Side-chain swaps in a nanobody designed against a Flavobacterium nucleotidyltransferase domain

The target was the polymerase beta nucleotidyltransferase domain-containing protein from Flavobacterium.

Target sequence: MLSKSQLHIIIETLKPYHPKKIGLFGSVARNEENIESDIDILFSLHKPIGLFTLSKIHFELEEKLHRKVDLISENGLNKFIKEKVLKEVRYFYEN

Starting nanobody, numbered sequentially along the chain: EVQLVESGGGLVQPGGSLRLSCAASGFTVSSYLMAWFRQAPGKEREGVSGIRSSEGKIYYADSVKGRFTISSDNAKNTVYLQMNSLRPEDTAVYYCARFVISIGGGDIGYFRMYWGKGTLVTVSS

Co-folded model of the target and the binder:
């Protein structure tokens, strides 16, 4: 699980885009992470955001967290991947 | 291992030209959406130009359209940015990027980027 300060970084980076929910999944959500583990972030927004905005968010997160980041938006997942992700996601922000 | 190495930055006078190169390894540039971004001091990173060479699709930000040309040499696995008629506001660190995206129902789902370390372009008298 990430530290409170790491979770705050994720929340503040996404906050300008008005997220509904933010969660973790993968090895970080299962407490199996190590320093090489990617941070898999699931989010949902009230409306989709464009490629350049996602690029800016991704860069900012990796810069601040010093870890590789995967960004996953619920709305764009196919149903098989979505089911797998939702089984293990741990939400830490809901608006 | 995916690597992106930018080169060709430097100091140039207004009105001058530079050609940036992005040498890629660990993947084939023609198979991905590739892009140049830039970040000026104190500013947010912004998209400059993109290319998906397999589909012949090219994008330019309005601020660089007509002055910058993106291209790729697939045999050398390299993406280029030819920058002409440079202005002081083009001063920035320029980054090569590779997108990894999935799309479902018209929306982006999975999103990750690979970034190079950047090359500095300074446009000054």
């Amino acid at each position: 699980m990430l530290s409170k300060s790491q979770l705050h970084i994720i929340i503040e980076t996404l906050k300008p885009y008005h997220p509904k929910k933010i969660g973790l999944f993968g090895s970080v959500a299962r407490n199996e992470e190590n320093i090489e583990s990617d941070i898999d972030i699931l989010f949902s927004l009230h409306k989709p955001i464009g490629l350049f905005t996602l690029s800016k968010i991704h860069f900012e997160l990796e810069e601040k967290l010093h870890r590789k980041v995967d960004l996953i938006s619920e709305n764009g997942l196919n149903k098989f991947i979505k089911e797998k992700v939702l089984k293990e996601v741990r939400y830490f922000y809901e608006n | 291992e995916v690597q992106l190495v930018e080169s060709g930055g430097g100091l140039v006078q207004p009105g001058g030209s530079l050609r940036l190169s992005c040498a890629a390894s660990g993947f084939t540039v023609s198979s991905y959406l590739m892009a140049w971004f830039r970040q000026a001091p104190g500013k947010e990173r912004e998209g400059v130009s993109g290319i998906r060479s397999s589909e012949g699709k090219i994008y330019y930000a309005d601020s660089v359209k007509g002055r910058f040309t993106i291209s790729s040499d697939n045999a050398k696995n390299t993406v280029y940015l030819q920058m002409n008629s440079l202005r002081p506001e083009d001063t920035a660190v320029y980054y090569c990027a590779r997108f990894v995206i999935s799309i479902g129902g018209g929306d982006i789902g999975y999103f990750r980027m690979y970034w190079g370390k950047g090359t500095l372009v300074t446009v000054s008298s």

No experimental measurements were used, and all structures and binding effects are computational predictions.

The first step was D107R in the nanobody's CDR3 loop, where D107 only grazed target P48, N75 and G76. In simulations of the complex, the variant was predicted to bind about as favorably as its parent, the best design so far. R107 brushed target N75 and G76, and nanobody E44 lost its packing on target K56. The position was probably too peripheral for a charge reversal to matter, and the swap was not kept.

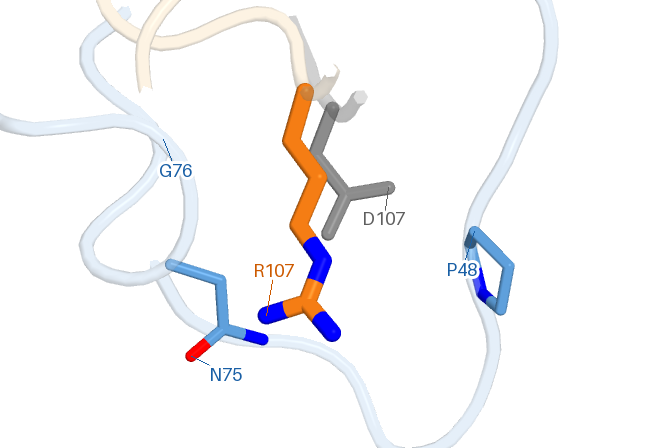
D107R beside target P48, N75 and G76, with the old side chain in gray, the new one in orange and target residues in blue. Throughout, dashed lines are the polar contacts of just the one model drawn; some don't hold up in repeat predictions, and the text doesn't count them.

The next step, D107N, replaced the same lightly touching aspartate with its neutral amide. Relative to the parent, predicted binding was essentially unchanged. N107 rested against target N75, but that contact apparently added little, and D107 stayed.

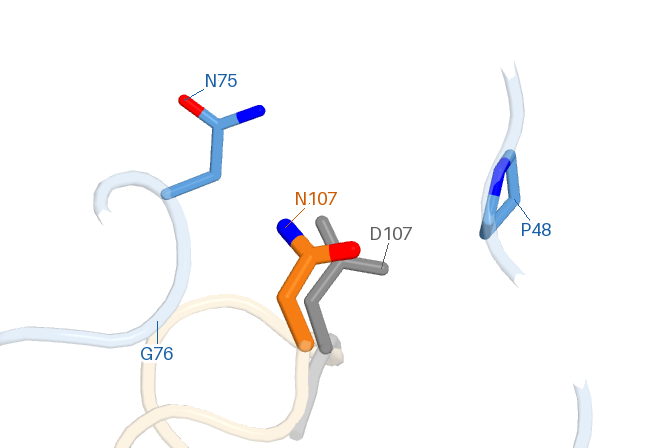
D107N with target P48, N75 and G76.

G104Y added a side chain to a CDR3 glycine that made a backbone-to-backbone hydrogen bond with target G76. The computed verdict was beneficial, and the variant became the parent. Y104 lay against the target loop residues G76, L77 and N78. The glycine's hydrogen bond disappeared, as did packing by nanobody E44, I101 and W115 on target K56, L51 and S55, respectively, and nanobody R112 came near the like-charged target K68. The broad ring likely covered enough loop surface to outweigh these costs.

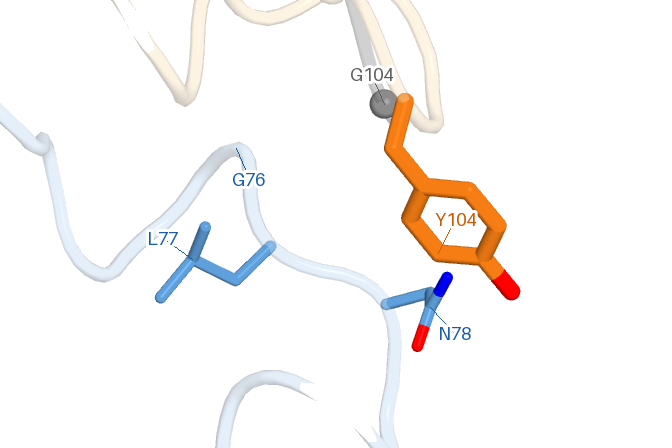
G104Y with target G76, L77 and N78.

F99H and M113V were then made together in CDR3. F99 had packed on target L51, while M113 had packed on S55 and H58 of the same helix and made a backbone hydrogen bond to H58. The pair appeared favorable to predicted binding and was carried forward. H99 hydrogen-bonded to target S55, and V113 kept the packing on S55 and H58. Nanobody A35 and E44 gained packing on target F52 and K56, respectively, although E44 also neared the like-charged E60, and nanobody R112 left target K68. A polar ring may have suited the serine hydroxyl, but neither swap could be credited alone.

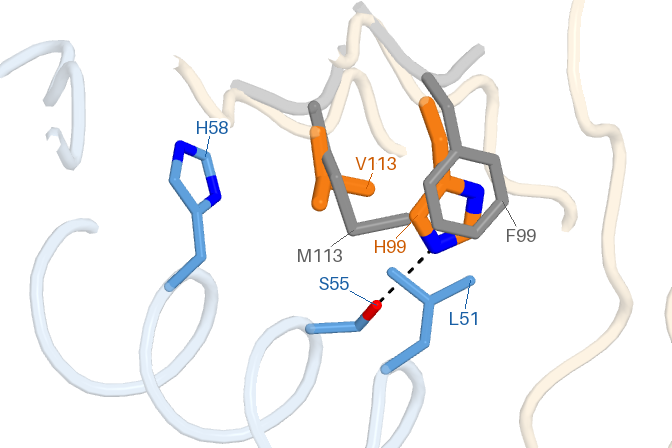
F99H and M113V with target L51, S55 and H58.

The following step combined G50R in CDR2, where the glycine scarcely reached target F52, with Y104H, at the tyrosine covering target G76, L77 and N78. In simulations, this variant was expected to bind about as well as the parent, which was retained. R50 packed on target L51 and F52, and H104 kept the tyrosine's loop contacts, but nanobody A35 lost F52. The arginine may simply have traded one contact for another.

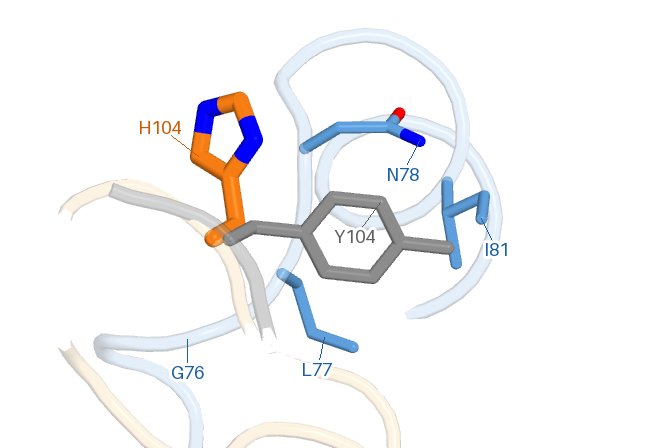
Y104H with target G76, L77, N78 and I81.

H99N was paired with F111W. H99 had hydrogen-bonded to target S55, and F111 in CDR3 had sat among target L51, L54, S55, H58 and L71, its backbone hydrogen-bonded to that of L71. Predicted binding deteriorated sharply, and the pair was dropped. The complex could not be modelled reliably, so no new contacts could be assigned. Tryptophan may have been too large for the space between the target's helix and strand, although H99N could also have contributed.

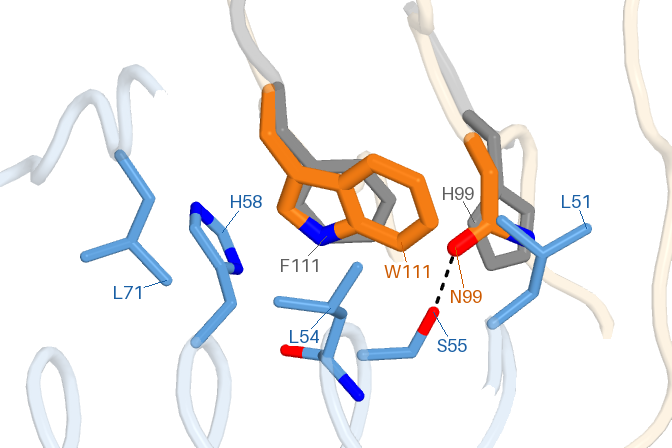
H99N and F111W with target L51, L54, S55, H58 and L71.

Next came I101L and F111L, at a CDR3 isoleucine then touching target L51 and at the phenylalanine between the target's helix and strand. The predicted effect was beneficial, and both swaps entered the parent. L101 had no lasting target contact. L111 packed only on target L51 and L54 but preserved the backbone bond to L71. Nanobody H99 gained packing on target L51, while nanobody R112 lost a hydrogen bond to the target V69 backbone. A compact aliphatic side chain may have fitted the target's leucines more easily, but the contacts did not clearly explain the gain or which swap produced it.

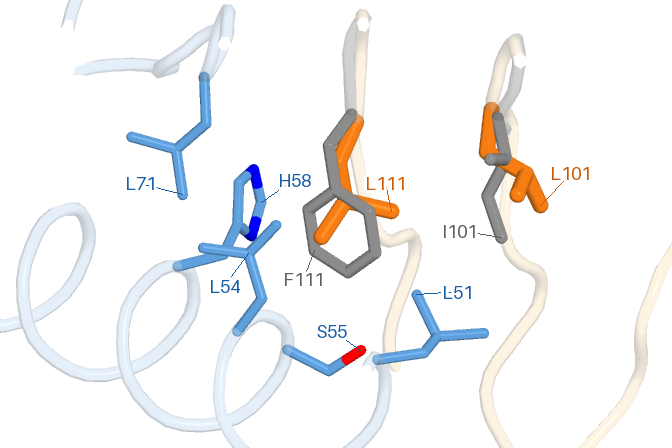
I101L and F111L with target L51, L54, S55, H58 and L71.

Y104H was then tested alone, again replacing the ring on target G76, L77 and N78. It seemed inconsequential for predicted binding, and Y104 remained. H104 packed on target G76 and L77, though not N78. A smaller flat ring apparently sufficed, which suggested that the tyrosine hydroxyl was dispensable.

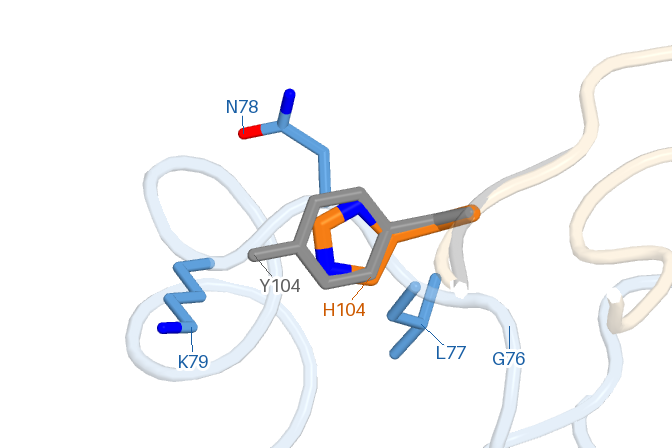
Y104H with target G76, L77, N78 and K79.

Y104Q and D107G replaced that tyrosine and the aspartate, which by then rested on target N75. The variant was predicted to bind less favorably than the parent and was set aside. Q104 reached only target G76, and G107 made no persistent contact. Reduced coverage of the target loop was a plausible cause, though the two contributions could not be separated.

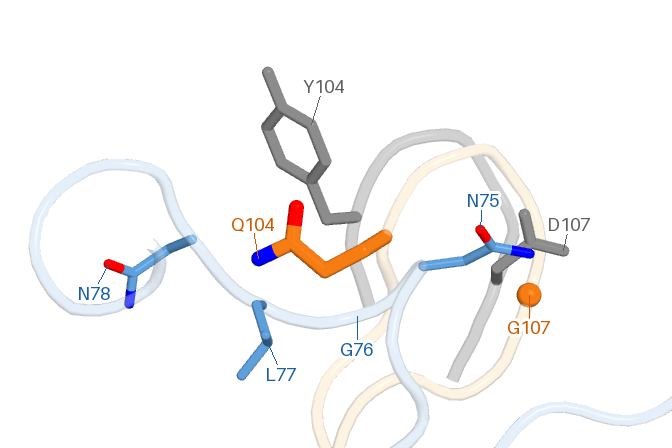
Y104Q and D107G with target N75, G76, L77 and N78.

Y104R was combined with L111P, altering both the ring on the target loop and the leucine that packed on target L51 and L54 and paired with the L71 backbone. Relative to the parent, predicted binding fell steeply, and neither swap was kept. No dependable binding geometry emerged. Proline lacks a backbone amide hydrogen and probably disrupted the pairing with the target strand, but the arginine may have shared responsibility.

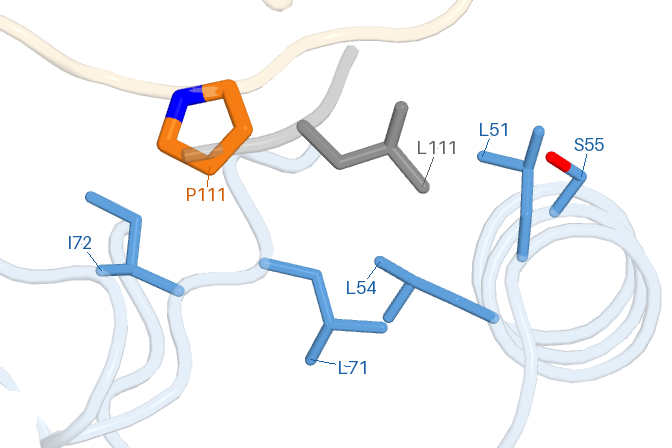
L111P with target L51, L54, S55, L71 and I72.

Another step joined D107G, at the contact with target N75, to R112N, at a CDR3 arginine that formed salt bridges with target D38 and D70. The computed verdict was strongly detrimental, and the parent stood. G107 again lacked a stable contact, while N112 hydrogen-bonded to target D70 and the V69 backbone. A short neutral amide likely could not replace a positive charge between the aspartates, although R112N was not tested alone.

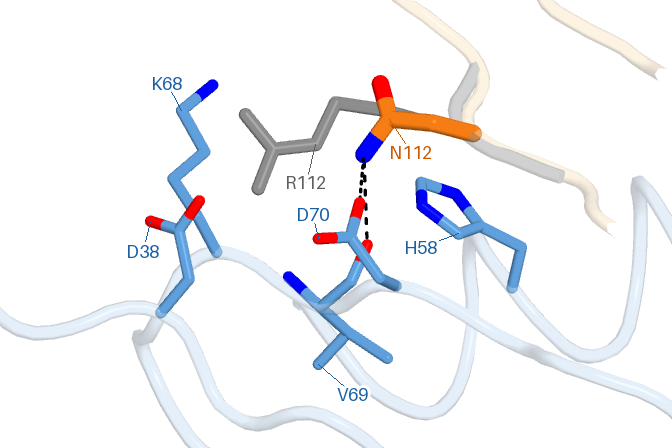
R112N with target D38, H58, K68, V69 and D70.

H99F and Y104N changed the histidine that touched target L51 and hydrogen-bonded to S55, along with the tyrosine on target G76, L77 and N78. The combination appeared highly unfavorable to predicted binding and was discarded. F99 packed on target L51 and S55 without the hydrogen bond, N104 touched only G76, and nanobody A35 lost target F52. Features gained in two earlier steps were thus removed together, and either loss may have mattered.

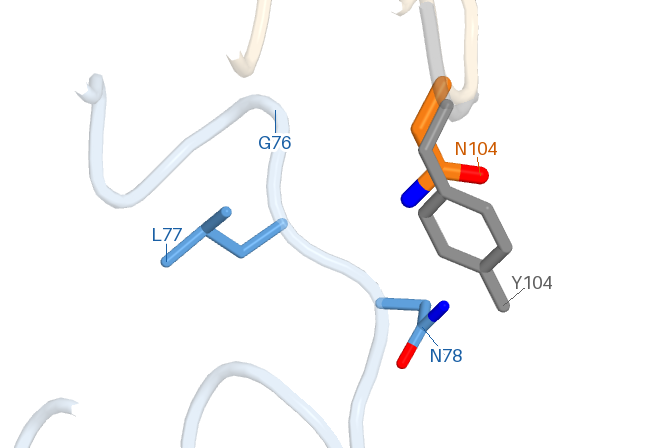
Y104N with target G76, L77 and N78.

H99K was made with I108W in CDR3. Both original residues packed on target L51, and H99 also bonded to S55. In simulations, the variant was predicted to bind far less favorably than the parent, and it was not adopted. Its placement on the target was too uncertain to yield contacts. A charge and a bulky ring beside the same leucine could each have been disruptive.

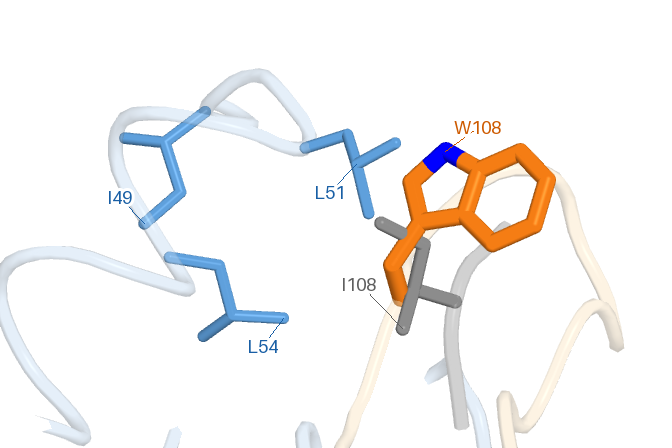
I108W with target I49, L51 and L54.

Y104K alone put a flexible, charged chain in place of the ring on target G76, L77 and N78. Predicted binding deteriorated, so the tyrosine was retained. K104 packed on target G76 and hydrogen-bonded to the L77 backbone, but did not pack on L77 or N78. With histidine tolerated here, the result suggested that flat coverage of the loop was worth more than an added polar bond.

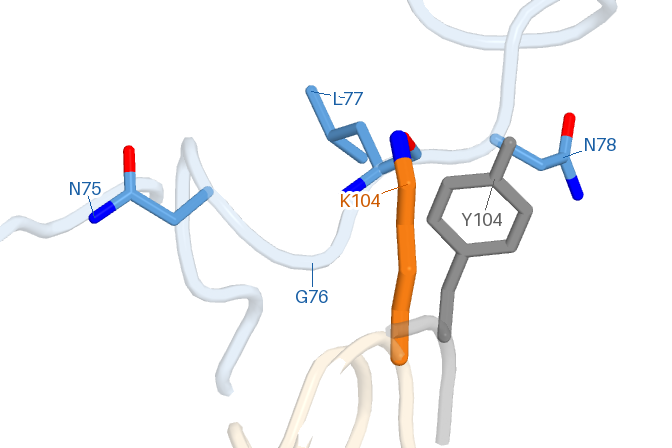
Y104K with target N75, G76, L77 and N78.

L111R replaced the leucine that lay against target L51 and L54 and bonded to the L71 backbone. The swap was predicted to be severely detrimental and was rejected. The nanobody shifted on the target, and R111 formed a salt bridge with target D38 and packed on D70. Nanobody Y59, S102 and Y104 found new contacts with target L51, D70 and F25, respectively, while nanobody A35, E44 and H99 lost their packing on F52, K56 and L51. The leucine-lined site probably could not accommodate a charge, and the new salt bridge did not compensate.

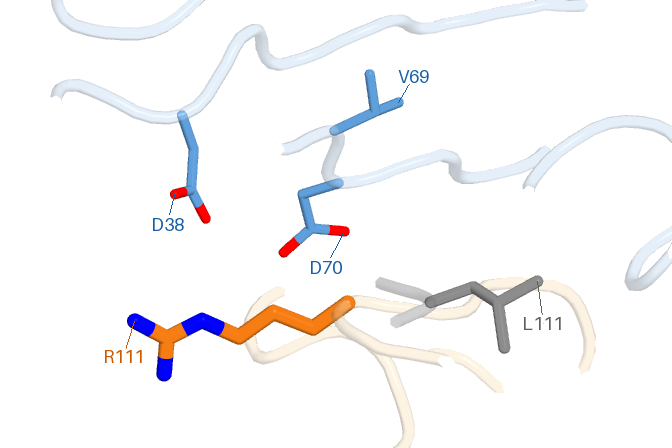
L111R with target D38, V69 and D70, with the old binder laid onto the new pose.

I108V and G109K altered neighboring CDR3 residues, of which I108 packed on target L51 and G109 shared a backbone hydrogen bond with target S73. The pair seemed very unfavorable to predicted binding and was not carried forward. V108 packed on target L51 and L54, and K109 kept the S73 bond while packing on G76. Nanobody Y104, however, lost its packing on target G76, L77 and N78. The lysine may have crowded the tyrosine off the loop, although its effect was not isolated.

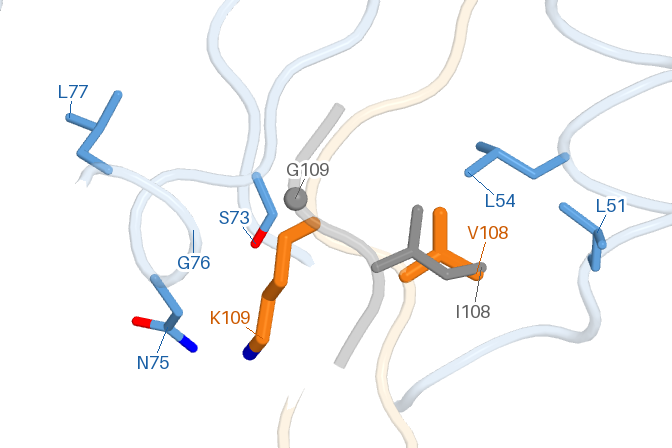
I108V and G109K with target L51, L54, S73, N75, G76 and L77.

A35F and H99Y enlarged a CDR1 alanine that touched target F52 and the histidine at target L51 and S55. In simulations, the variant was expected to bind much less favorably, and the parent was kept. F35 still packed on target F52, and Y99 packed on L51 and S55 with a hydrogen bond to S55, while nanobody V113 lost its S55 contact. These modest changes did not explain so large a decline, though crowding against the helix was possible.

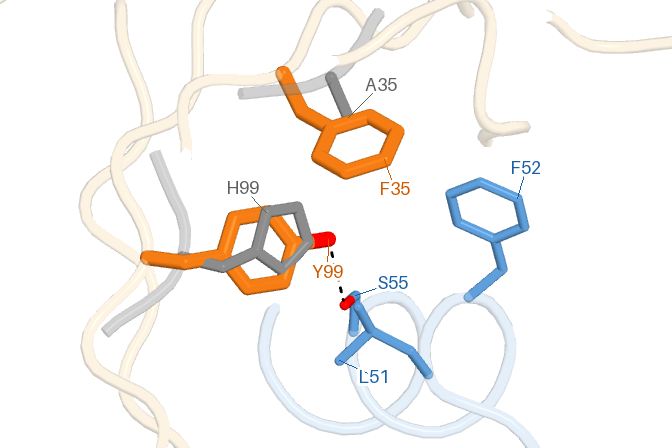
A35F and H99Y with target L51, F52 and S55.

Y110F was paired with L111Y. Y110 in CDR3 had packed on target D70 and I72 and hydrogen-bonded to D70, and L111 had contacted target L51, L54 and the L71 backbone. Predicted binding worsened greatly, and the swaps were dropped. No trustworthy model of the complex was obtained. Removing a hydroxyl beside the aspartate and introducing one among the leucines were both plausible causes.

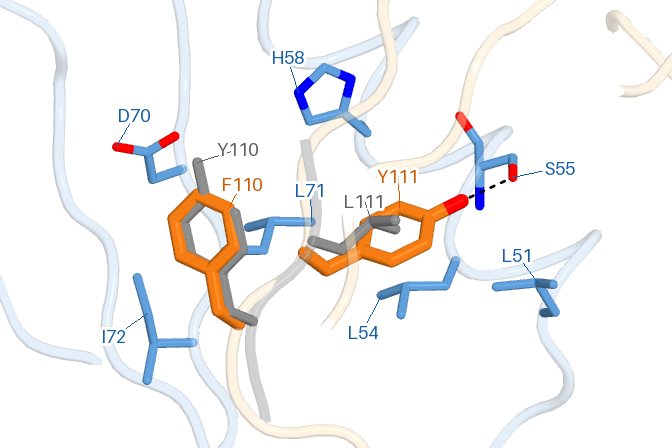
Y110F and L111Y with target L51, L54, S55, H58, D70, L71 and I72.

The best design overall carried F99H, I101L, G104Y, F111L and M113V. It was predicted to bind far better than the starting nanobody, and its interface was modelled with confidence.

Final sequence: EVQLVESGGGLVQPGGSLRLSCAASGFTVSSYLMAWFRQAPGKEREGVSGIRSSEGKIYYADSVKGRFTISSDNAKNTVYLQMNSLRPEDTAVYYCARHVLSIYGGDIGYLRVYWGKGTLVTVSS

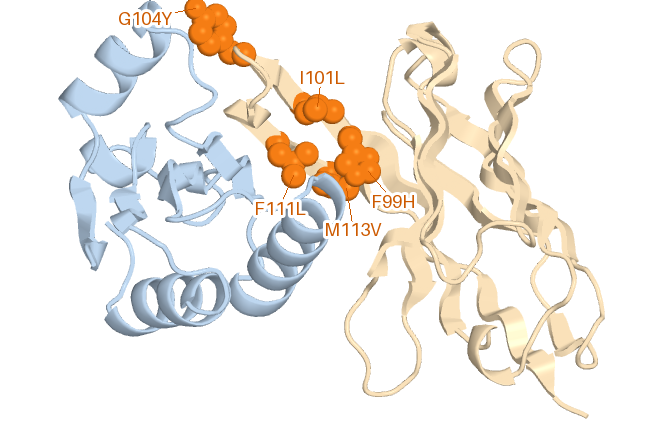
The final complex, with the target in pale blue, the nanobody in pale orange and side chains that differ from the start as orange spheres.

The predictions favored a binder that engaged the target's strand, helix and loop together. Along the strand, nanobody G109 and L111 made backbone bonds to target S73 and L71, Y110 offered a ring and a hydroxyl to target I72 and D70, and R112 supplied a positive charge to target D38 and D70. On the helix, the favored design placed moderately sized hydrophobic residues at nanobody 108 and 111 against target L51, with L111 also reaching L54, a polar ring at 99 beside target S55, and valine at 113 against S55 and H58. Nanobody A35 and the framework residues F37, E44, R45 and W115 covered target F52, S55, K56 and F59, with E44 forming a salt bridge to K56. On the target loop at G76 to N78, the predictions preferred a flat ring, tyrosine or histidine, at nanobody 104, while 107 tolerated arginine or asparagine in the starting design.

The clearest predicted liabilities, each shown by a single swap, were arginine at nanobody 111 and lysine at 104. Paired swaps argued more tentatively against proline, tryptophan or tyrosine at 111, amides at 104, added bulk at 35, 108 or 109, replacing H99, and removing the Y110 hydroxyl or the R112 charge.